Target: phage gp6-like head-tail connector protein, from Eubacteriales

Target sequence: MRISELEGAYIANYLKLDEPDETVMDELQAMLDAAVSFASGYTGLTESELEEIPEMTIAVLTIIGDMHDNRQFQLDRSAAINRTADMILSMHSVNLI

Starting binder: SEKYKELLEELLDKTQDVPSVRKGIIELAKRIEKFRESAKKLLNYAIEKGDPEKLARIAAVVDILMRLFERKLERILEALENQ

In silico complex, binder last:
Amino acid sequence: MRISELEGAYIANYLKLDEPDETVMDELQAMLDAAVSFASGYTGLTESELEEIPEMTIAVLTIIGDMHDNRQFQLDRSAAINRTADMILSMHSVNLI
Amino acid sequence: SEKYKELLEELLDKTQDVPSVRKGIIELAKRIEKFRESAKKLLNYAIEKGDPEKLARIAAVVDILMRLFERKLERILEALENQ
């Protein structure tokens, strides 16, 4: 599945949301936009280049899951994103030097 | 004000004689600002809903992501200093 195929219904199902209303769907779209923008900026790849990397969809969904379900807020944690997302982003990052 | 801006200023100062690296830093700065715009929209959406726990969760993740950008800038700066 490619990033461009991520629709609100798929994301809602991934998050186990029951019958999300339009307001929730708009929020999921905003989360998706933020996650894609981060992945693009952090890797140095354009969104079109991210589209060509199937595992990037996993990284994006993982970040969305953290935004939705992040229990680490209660634990005062730690500057780490999910290790799967970190690994995928690191593997595809463009080096400037 | 913010640490990533201070890092960007130092990187731009230290790369005046390395145009290819400087151009990459400018592009990274633009991408960081694009992310910040997207994150601001998301945070404003959460504020309008009046759900303080959700706002705090989103803000915490956004903060983590910004710290990753800052660490990337720090590593570039260290690489330039060590040559």
């Amino acid at each position: 599945m490619r990033i461009s195929e991520l629709e609100g219904a798929y994301i809602a199902n991934y998050l186990k949301l029951d019958e999300p209303d339009e307001t929730v769907m708009d929020e999921l779209q905003a989360m998706l936009d933020a996650a894609v923008s981060f992945a693009s900026g952090y890797t140095g790849l354009t969104e079109s280049e991210l589209e060509e990397i199937p595992e990037m969809t996993i990284a994006v969904l993982t970040i969305i899951g953290d935004m939705h379900d992040n229990r680490q807020f209660q634990l005062d944690r730690s500057a780490a994103i999910n290790r799967t997302a970190d690994m995928i982003l690191s593997m595809h990052s463009v080096n400037l030097i | 004000s913010e640490k990533y801006k201070e890092l960007l200023e130092e990187l731009l100062d230290k790369t005046q004689d390395v145009p290819s690296v400087r151009k990459g830093i400018i592009e990274l700065a633009k991408r960081i600002e694009k992310f910040r715009e997207s994150a601001k929209k998301l945070l404003n959406y959460a504020i309008e809903k009046g759900d303080p726990e959700k706002l705090a969760r989103i803000a915490a993740v956004v903060d983590i992501l910004m710290r990753l950008f800052e660490r990337k800038l720090e590593r570039i700066l260290e690489a330039l200093e060590n040559q």

All structures and binding outcomes here are computed predictions, not measurements.

## Round 1

Q: The binder's Arg57 touches the target's Asn70 and His68 backbone, and its Leu65 rests on the target's Phe38. What do Arg57Glu and Leu65Phe do to predicted binding?

A: They weaken it greatly and are dropped. Phe65 additionally reaches the target's Ile63 and Ile81, and Glu57 contacts Asn70 and Gln74. However, binder Leu42 loses target Met67, so the larger ring may disturb nearby packing.

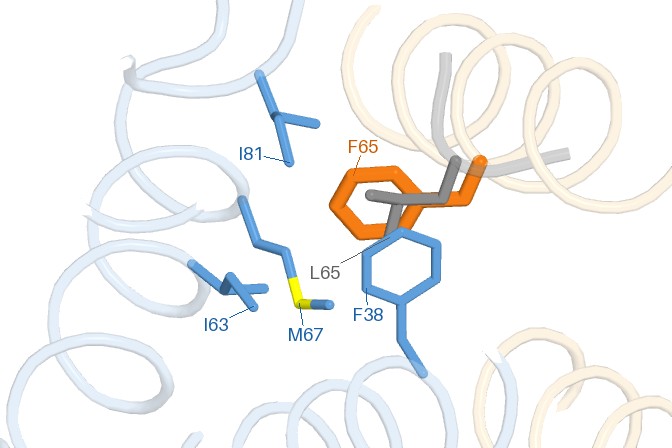
Leu65Phe beside target Phe38, Ile63, Met67 and Ile81, with the old side chain gray, the new one orange and target residues blue. Only one of the repeated predictions is pictured each time, with dashes for its possible hydrogen bonds; some don't hold up in repeat predictions, and the text doesn't count them.

## Round 2

Q: Binder Gly24 grazes target Leu96, while binder Phe69 lies against target Phe38, Gly41 and Tyr42. Are Gly24Ala and Phe69Glu together enhancing, neutral or detrimental?

A: Strongly detrimental to predicted affinity, and the pair is discarded. No reliable complex emerges. A carboxylate probably suits this aromatic patch poorly.

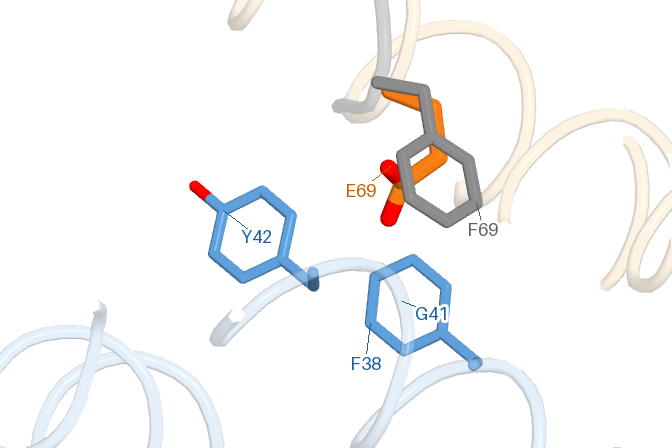
Phe69Glu, overlaid on the earlier pose, with target Phe38, Gly41 and Tyr42.

## Round 3

Q: Binder Leu42 sits on target Ala30, Met31 and Met67, and binder Ile76 on target Ile97. The binder's Gly24 and Ile58 make only glancing contact. Should Gly24Thr, Leu42Glu, Ile58Leu and Ile76Val keep, gain or lose binding?

A: A large loss is predicted, with the pose uncertain, so none is kept. Burying Glu42's charge among methionines is a plausible cause.

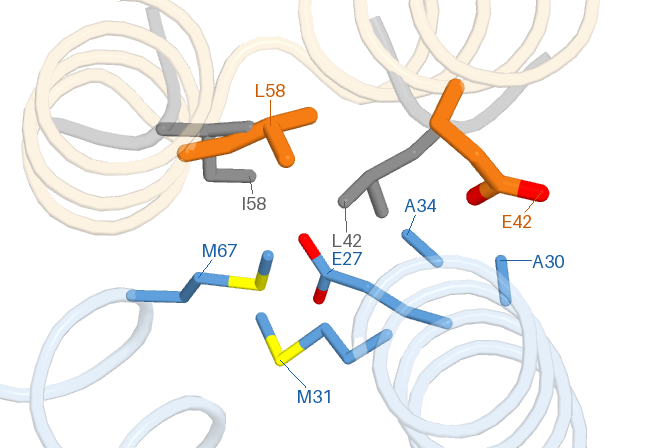
Leu42Glu and Ile58Leu, overlaid on the earlier pose, near target Ala30, Met31 and Met67.

## Round 4

Q: Binder Val61 touches target Asp66 and Met67, and binder Leu65 touches target Phe38. Is binding gained or reduced with Val61Ile and Leu65Ile?

A: Neither; predicted binding is about level, and the working design stays. Both retain their partners, and Ile61 adds target Phe73. Similarly sized aliphatic side chains apparently fit here.

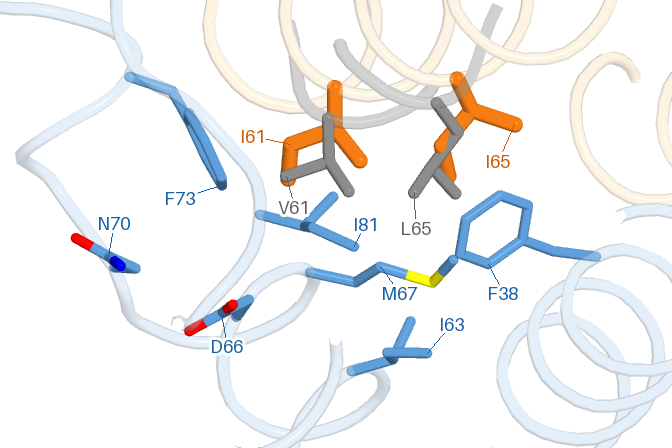
Val61Ile and Leu65Ile near target Phe38, Asp66, Met67 and Phe73.

## Round 5

Q: Binder Lys54 forms a salt bridge with target Glu27, and binder Ile58 brushes target Glu27, Met31 and Met67. Do Lys54Glu and Ile58Gly reduce binding?

A: Yes, sharply in the model, and both are dropped. Glu54 puts negative charge beside the target's Glu27, while Gly58 makes no lasting contact. Repulsion and a less stable helix could both contribute.

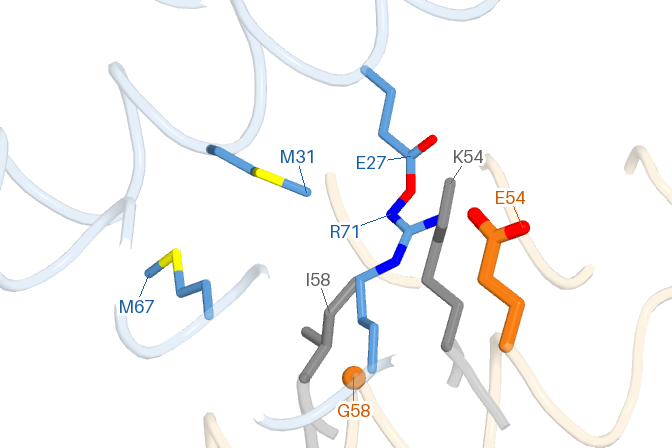
Lys54Glu and Ile58Gly near target Glu27, Met31 and Met67.

## Round 6

Q: Binder Phe35 covers target Ala34, Ser37 and Phe38, the last shared with binder Leu65. Do Phe35Trp and Leu65Phe compromise recognition?

A: Yes, predicted recognition suffers, so neither stays. Trp35 loses target Ala34, and Phe65 again reaches Ile63 and Ile81. As in round 1, binder Leu42 parts from target Met67, suggesting crowding by the larger ring.

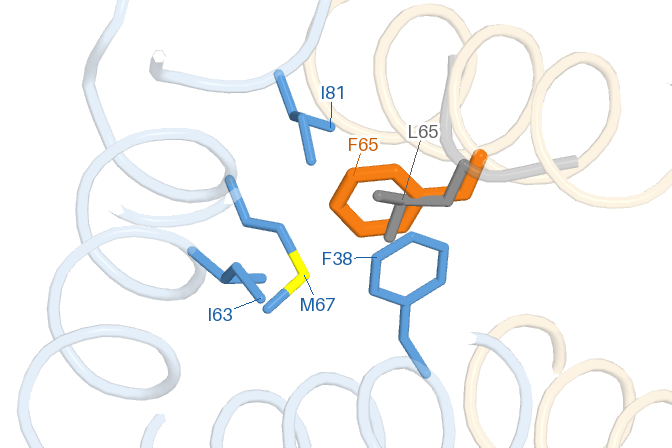
Leu65Phe among target Phe38, Ile63, Met67 and Ile81.

## Round 7

Q: Binder Ala46 has no stable partner, and binder Leu68 nestles against target Phe38, Tyr42 and Ile81. What do Ala46Arg and Leu68Met do to binding?

A: They strengthen predicted binding and enter the working design. Arg46 forms a salt bridge with target Glu27, which binder Lys54 gives up. Met68 keeps the leucine's partners. Better charge pairing or methionine's flexible fit could explain the gain.

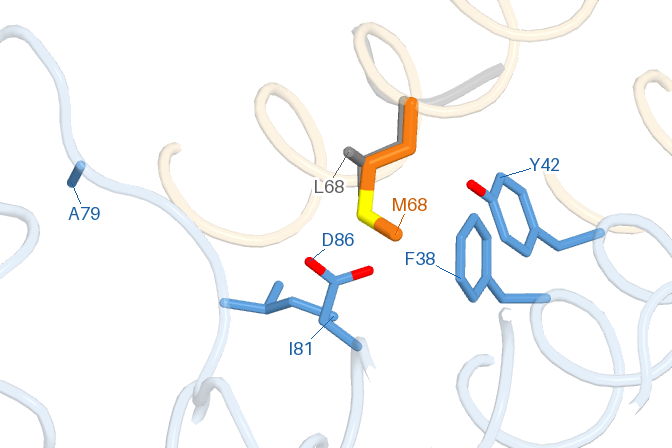
Leu68Met beside target Phe38, Tyr42 and Ile81.

## Round 8

Q: Binder Val21 skims target Leu96 and Ile97, and binder Lys49 engages target Thr23 and Glu27. Binder Val61 meets target Asp66, Met67 and Phe73, while binder Met68 sits on the aromatic patch. How would you classify Val21Tyr, Lys49Asn, Val61Thr and Met68Gln?

A: Detrimental in the prediction, and not adopted. Tyr21 rests on target Ile97, and Thr61 and Gln68 add hydrogen bonds, but Asn49 loses the salt bridge. The new bonds may not repay that loss and the burial of polar groups.

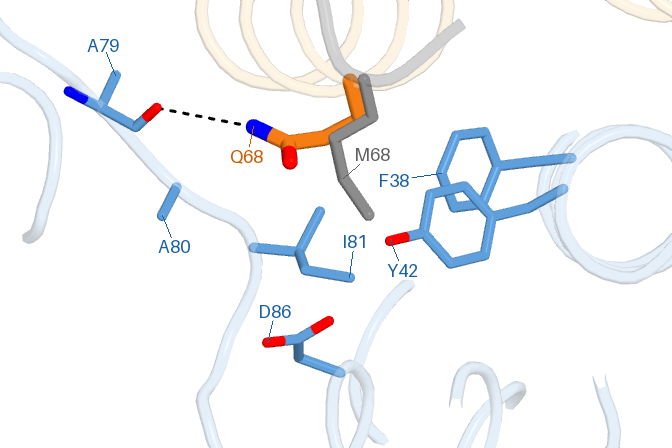
Met68Gln near target Phe38, Tyr42, Ala79 and Ile81.

## Round 9

Q: Binder Gly24 hardly reaches target Leu96, while binder Arg31 hydrogen-bonds to the backbone of target Ser40, Gly44 and Leu45. What is expected of Gly24Asn with Arg31Asn?

A: They are likely to gain binding, and both join the working design. Asn24 lies against target Leu96 and hydrogen-bonds to its backbone, while Asn31 touches only Gly41. A firmer hold on the target's tail may outweigh the lost arginine bonds.

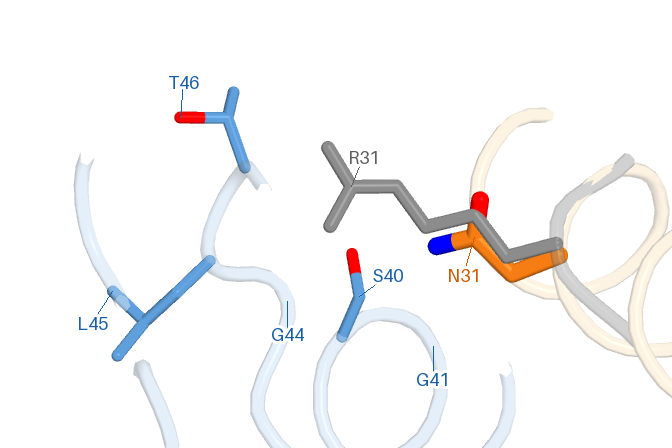
Arg31Asn beside target Ser40, Gly41, Gly44 and Leu45.

## Round 10

Q: The binder's Phe35 and Ser38 share target Ala34, and its Glu53 and Arg67 hydrogen-bond to target Gln74 and Arg77 respectively. Is binding gained or reduced with Phe35Leu, Ser38Asp, Glu53Ala and Arg67Tyr?

A: Greatly reduced in the prediction, and the set is dropped. Leu35 keeps target Ala34 and Phe38, while Asp38 bonds to Ser37 but sits beside Asp33. Ala53 and Tyr67 lose their hydrogen bonds. The contacts single out no cause.

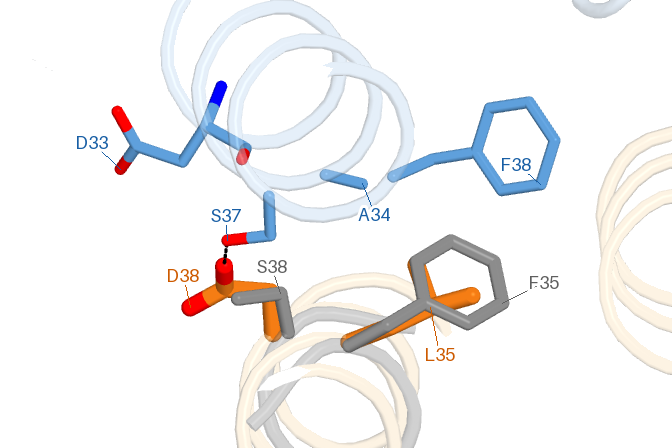
Ser38Asp and Phe35Leu along target Asp33, Ala34, Ser37 and Phe38.

## Round 11

Q: Binder Lys34 pairs with target Glu47, binder Glu53 bonds to target Gln74, and the binder's Phe69 and Lys72 both contact target Tyr42. Do Lys34Ile, Glu53Ser, Phe69Lys and Lys72Arg reduce binding?

A: Yes, predicted binding falls steeply, with no trustworthy pose, and none is retained. Together with round 2, this suggests that position 69 tolerates neither charge, though other mutations accompany both.

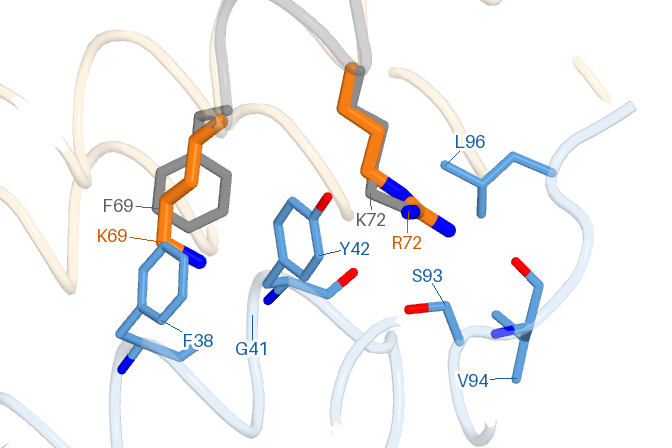
Lys72Arg and Phe69Lys, overlaid on the earlier pose, near target Phe38, Gly41 and Tyr42.

## Round 12

Q: Binder Glu53 bonds through its backbone to target Gln74, and binder Ile64 touches target Phe73, Ala79 and Ala80. Do Glu53Arg and Ile64Met compromise recognition?

A: No, predicted recognition is essentially unaffected, and the working design stands. Arg53 finds no regular partner, and Met64 trades target Phe73 for Ile81. This target loop seems accommodating.

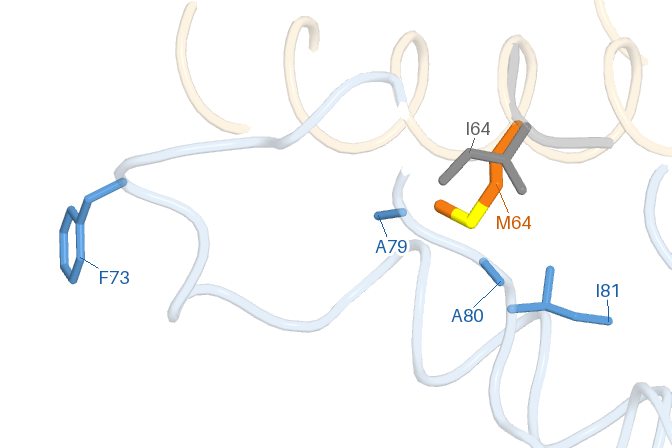
Ile64Met beside target Phe73, Ala79, Ala80 and Ile81.

## Round 13

Q: Binder Leu42 lies on target Met31 and Met67, and binder Arg46 pairs with target Glu27. The binder's Arg57 and Ile64 touch the target's stretch from Met67 to Ala80. What do Leu42Lys, Arg46Gln, Arg57His and Ile64Phe do?

A: They weaken predicted binding severely and are discarded. The binder cannot be placed reliably. Charge at position 42 is again a suspect, as is removing Arg46.

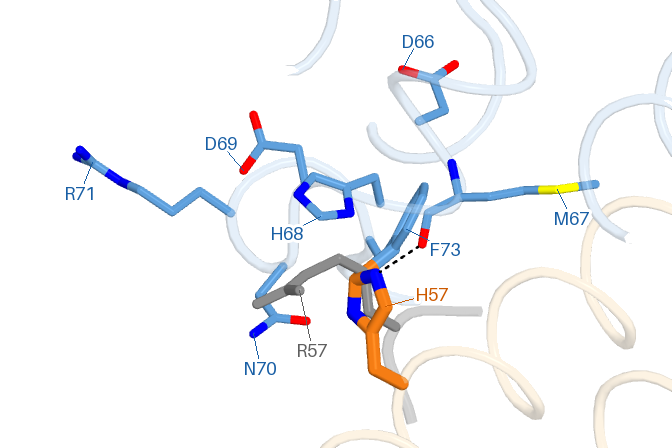
Arg57His near target Met67, His68, Asp69 and Phe73.

## Round 14

Q: The binder's Phe35 and Phe69 both lean on target Phe38. Is combining Phe35Asn and Phe69His enhancing, neutral or detrimental?

A: Highly detrimental to modelled affinity, so neither is kept. The pose is unresolved. Smaller, more polar side chains probably cover the target's aromatic patch poorly.

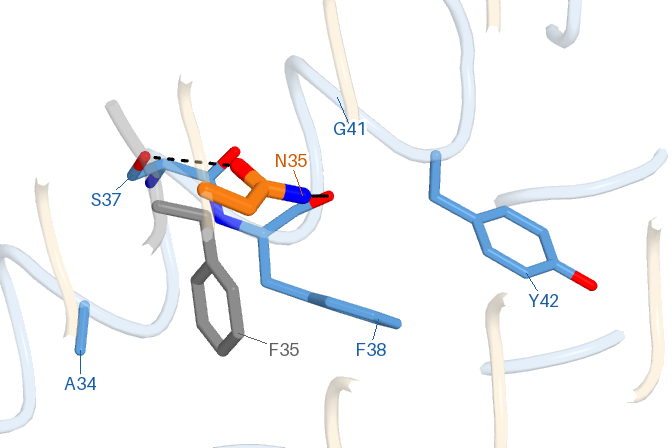
Phe35Asn near target Ala34, Ser37 and Phe38.

## Round 15

Q: The binder's Glu27 has no steady contact, and its Tyr45 rests on target Asp26 and Ala30. Its Glu53 bonds to target Gln74, and its Ile76 touches target Leu96 and Ile97. Should Glu27Gly, Tyr45Leu, Glu53Arg and Ile76Leu keep, gain or lose binding?

A: A gain is expected, and all enter the working design. Gly27 and Arg53 have no steady partners, Leu45 only grazes the target, and Leu76 keeps the isoleucine's contacts. Binder Leu28 and Leu80 now meet target Leu96 and Ile97 respectively, so better packing on the tail may help.

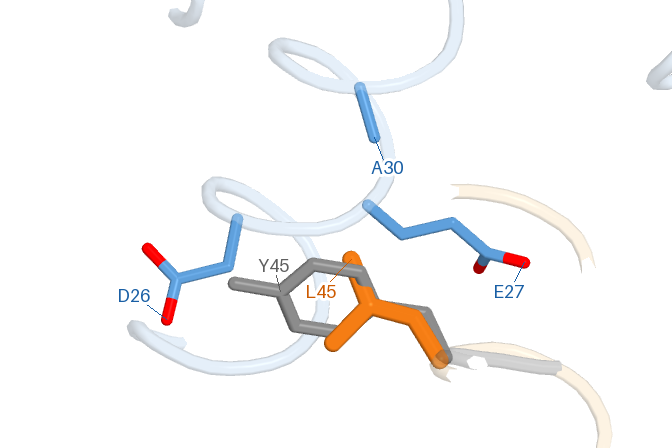
Tyr45Leu beside target Asp26, Glu27 and Ala30.

## Round 16

Q: Binder Ile64 touches target Phe73, Ala79 and Ala80, while binder Arg67 skims target Asp76, Arg77 and Ala79. Is binding gained or reduced with Ile64Gly and Arg67Glu?

A: Neither; the prediction hardly moves, and the working design stays. Gly64 gives up most packing, while Glu67 hydrogen-bonds to target Ser78. Either that bond compensates or this loop contributes little.

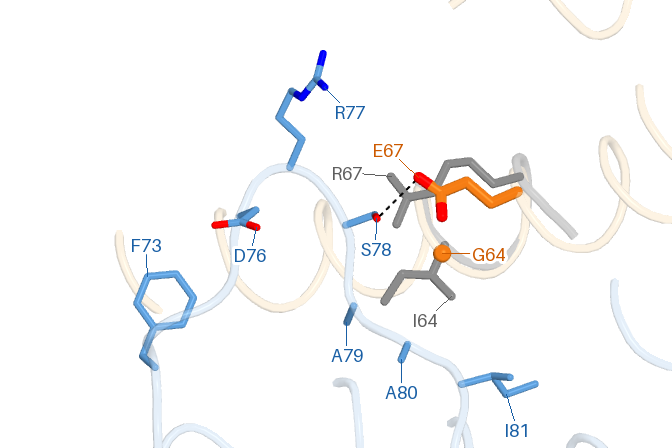
Ile64Gly and Arg67Glu near target Phe73, Arg77, Ser78 and Ala79.

## Round 17

Q: Binder Leu42 contacts target Ala30, Met31 and Met67, and binder Arg57 now forms a salt bridge with target Asp69. Do Leu42Ile and Arg57Ser reduce binding?

A: No, predicted binding holds, though neither is adopted. Ile42 keeps target Ala30 and Met31, and Ser57 bonds to Asn70's backbone. Staying hydrophobic at position 42 seems to matter more than reaching Met67, and the salt bridge looks dispensable.

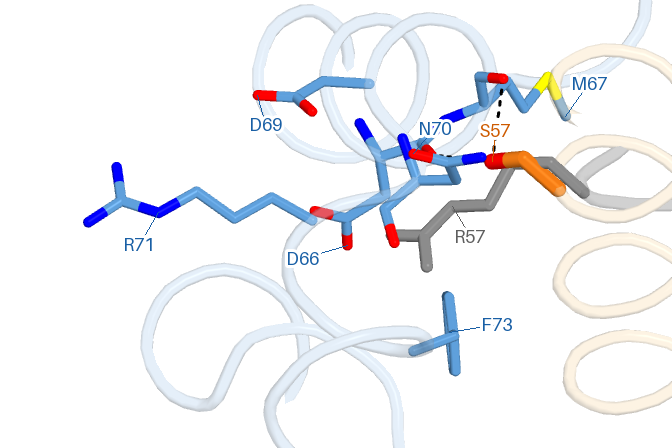
Arg57Ser near target Asp66, Asp69, Asn70 and Phe73.

## Round 18

Q: Binder Asn31 touches target Gly41, and binder Ser38 touches target Ala34. Do Asn31Arg and Ser38Asp compromise recognition?

A: No, modelled recognition is about the same, and the working design is unchanged. Arg31 regains its bonds to the target's backbone, and Asp38 bonds to target Ser37. Barring offsetting effects, this points to Asn24 as the more useful mutation in round 9.

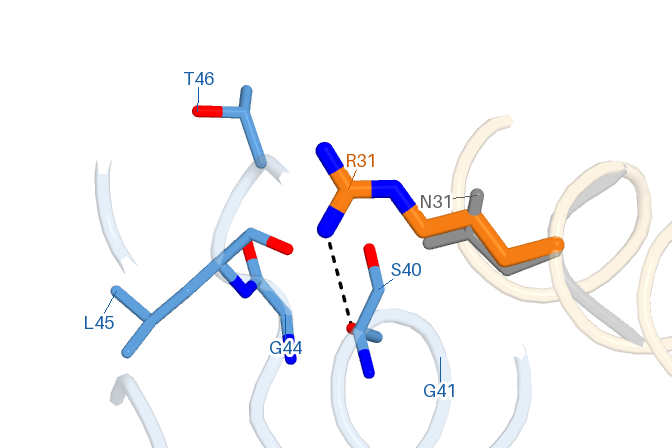
Asn31Arg beside target Ser40, Gly41, Gly44 and Leu45.

## What the target wants

The best design comes from round 15 and carries Gly24Asn, Glu27Gly, Arg31Asn, Tyr45Leu, Ala46Arg, Glu53Arg, Leu68Met and Ile76Leu. It is predicted to bind far better than the start, with a confidently modelled interface.

Final binder: SEKYKELLEELLDKTQDVPSVRKNIIGLAKNIEKFRESAKKLLNLRIEKGDPRKLARIAAVVDILMRMFERKLERLLEALENQ

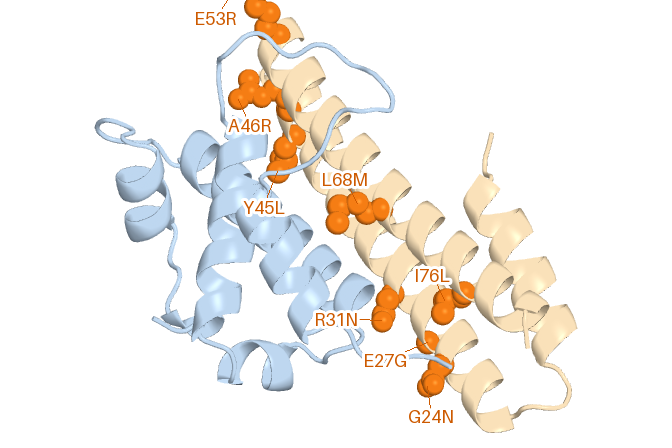
The final complex, with the target pale blue, the binder pale orange and side chains that differ from the start as orange spheres.

The predictions favor hydrophobic cover for the target's Phe38, Tyr42 and Ile81: phenylalanine at binder positions 35 and 69, leucine or isoleucine at 65, and methionine at 68. Around target Met31 and Met67, they favor aliphatic side chains at binder positions 42, 58 and 61.

They also favor positive charge facing target Glu27, supplied by binder Arg46 and Lys49. The target's Leu96 and Ile97 suit a backbone hydrogen bond from binder Asn24 and packing from binder Val21, Leu28, Leu76 and Leu80. Binder positions 31, 38, 57, 64 and 67 appear more permissive.

Since mutations always came in groups, individual effects remain inferences. With that caution, the predictions argue against charge at binder positions 42 and 69, polar replacements on the aromatic patch, a bulky ring at 65, and an acidic side chain beside the target's Glu27.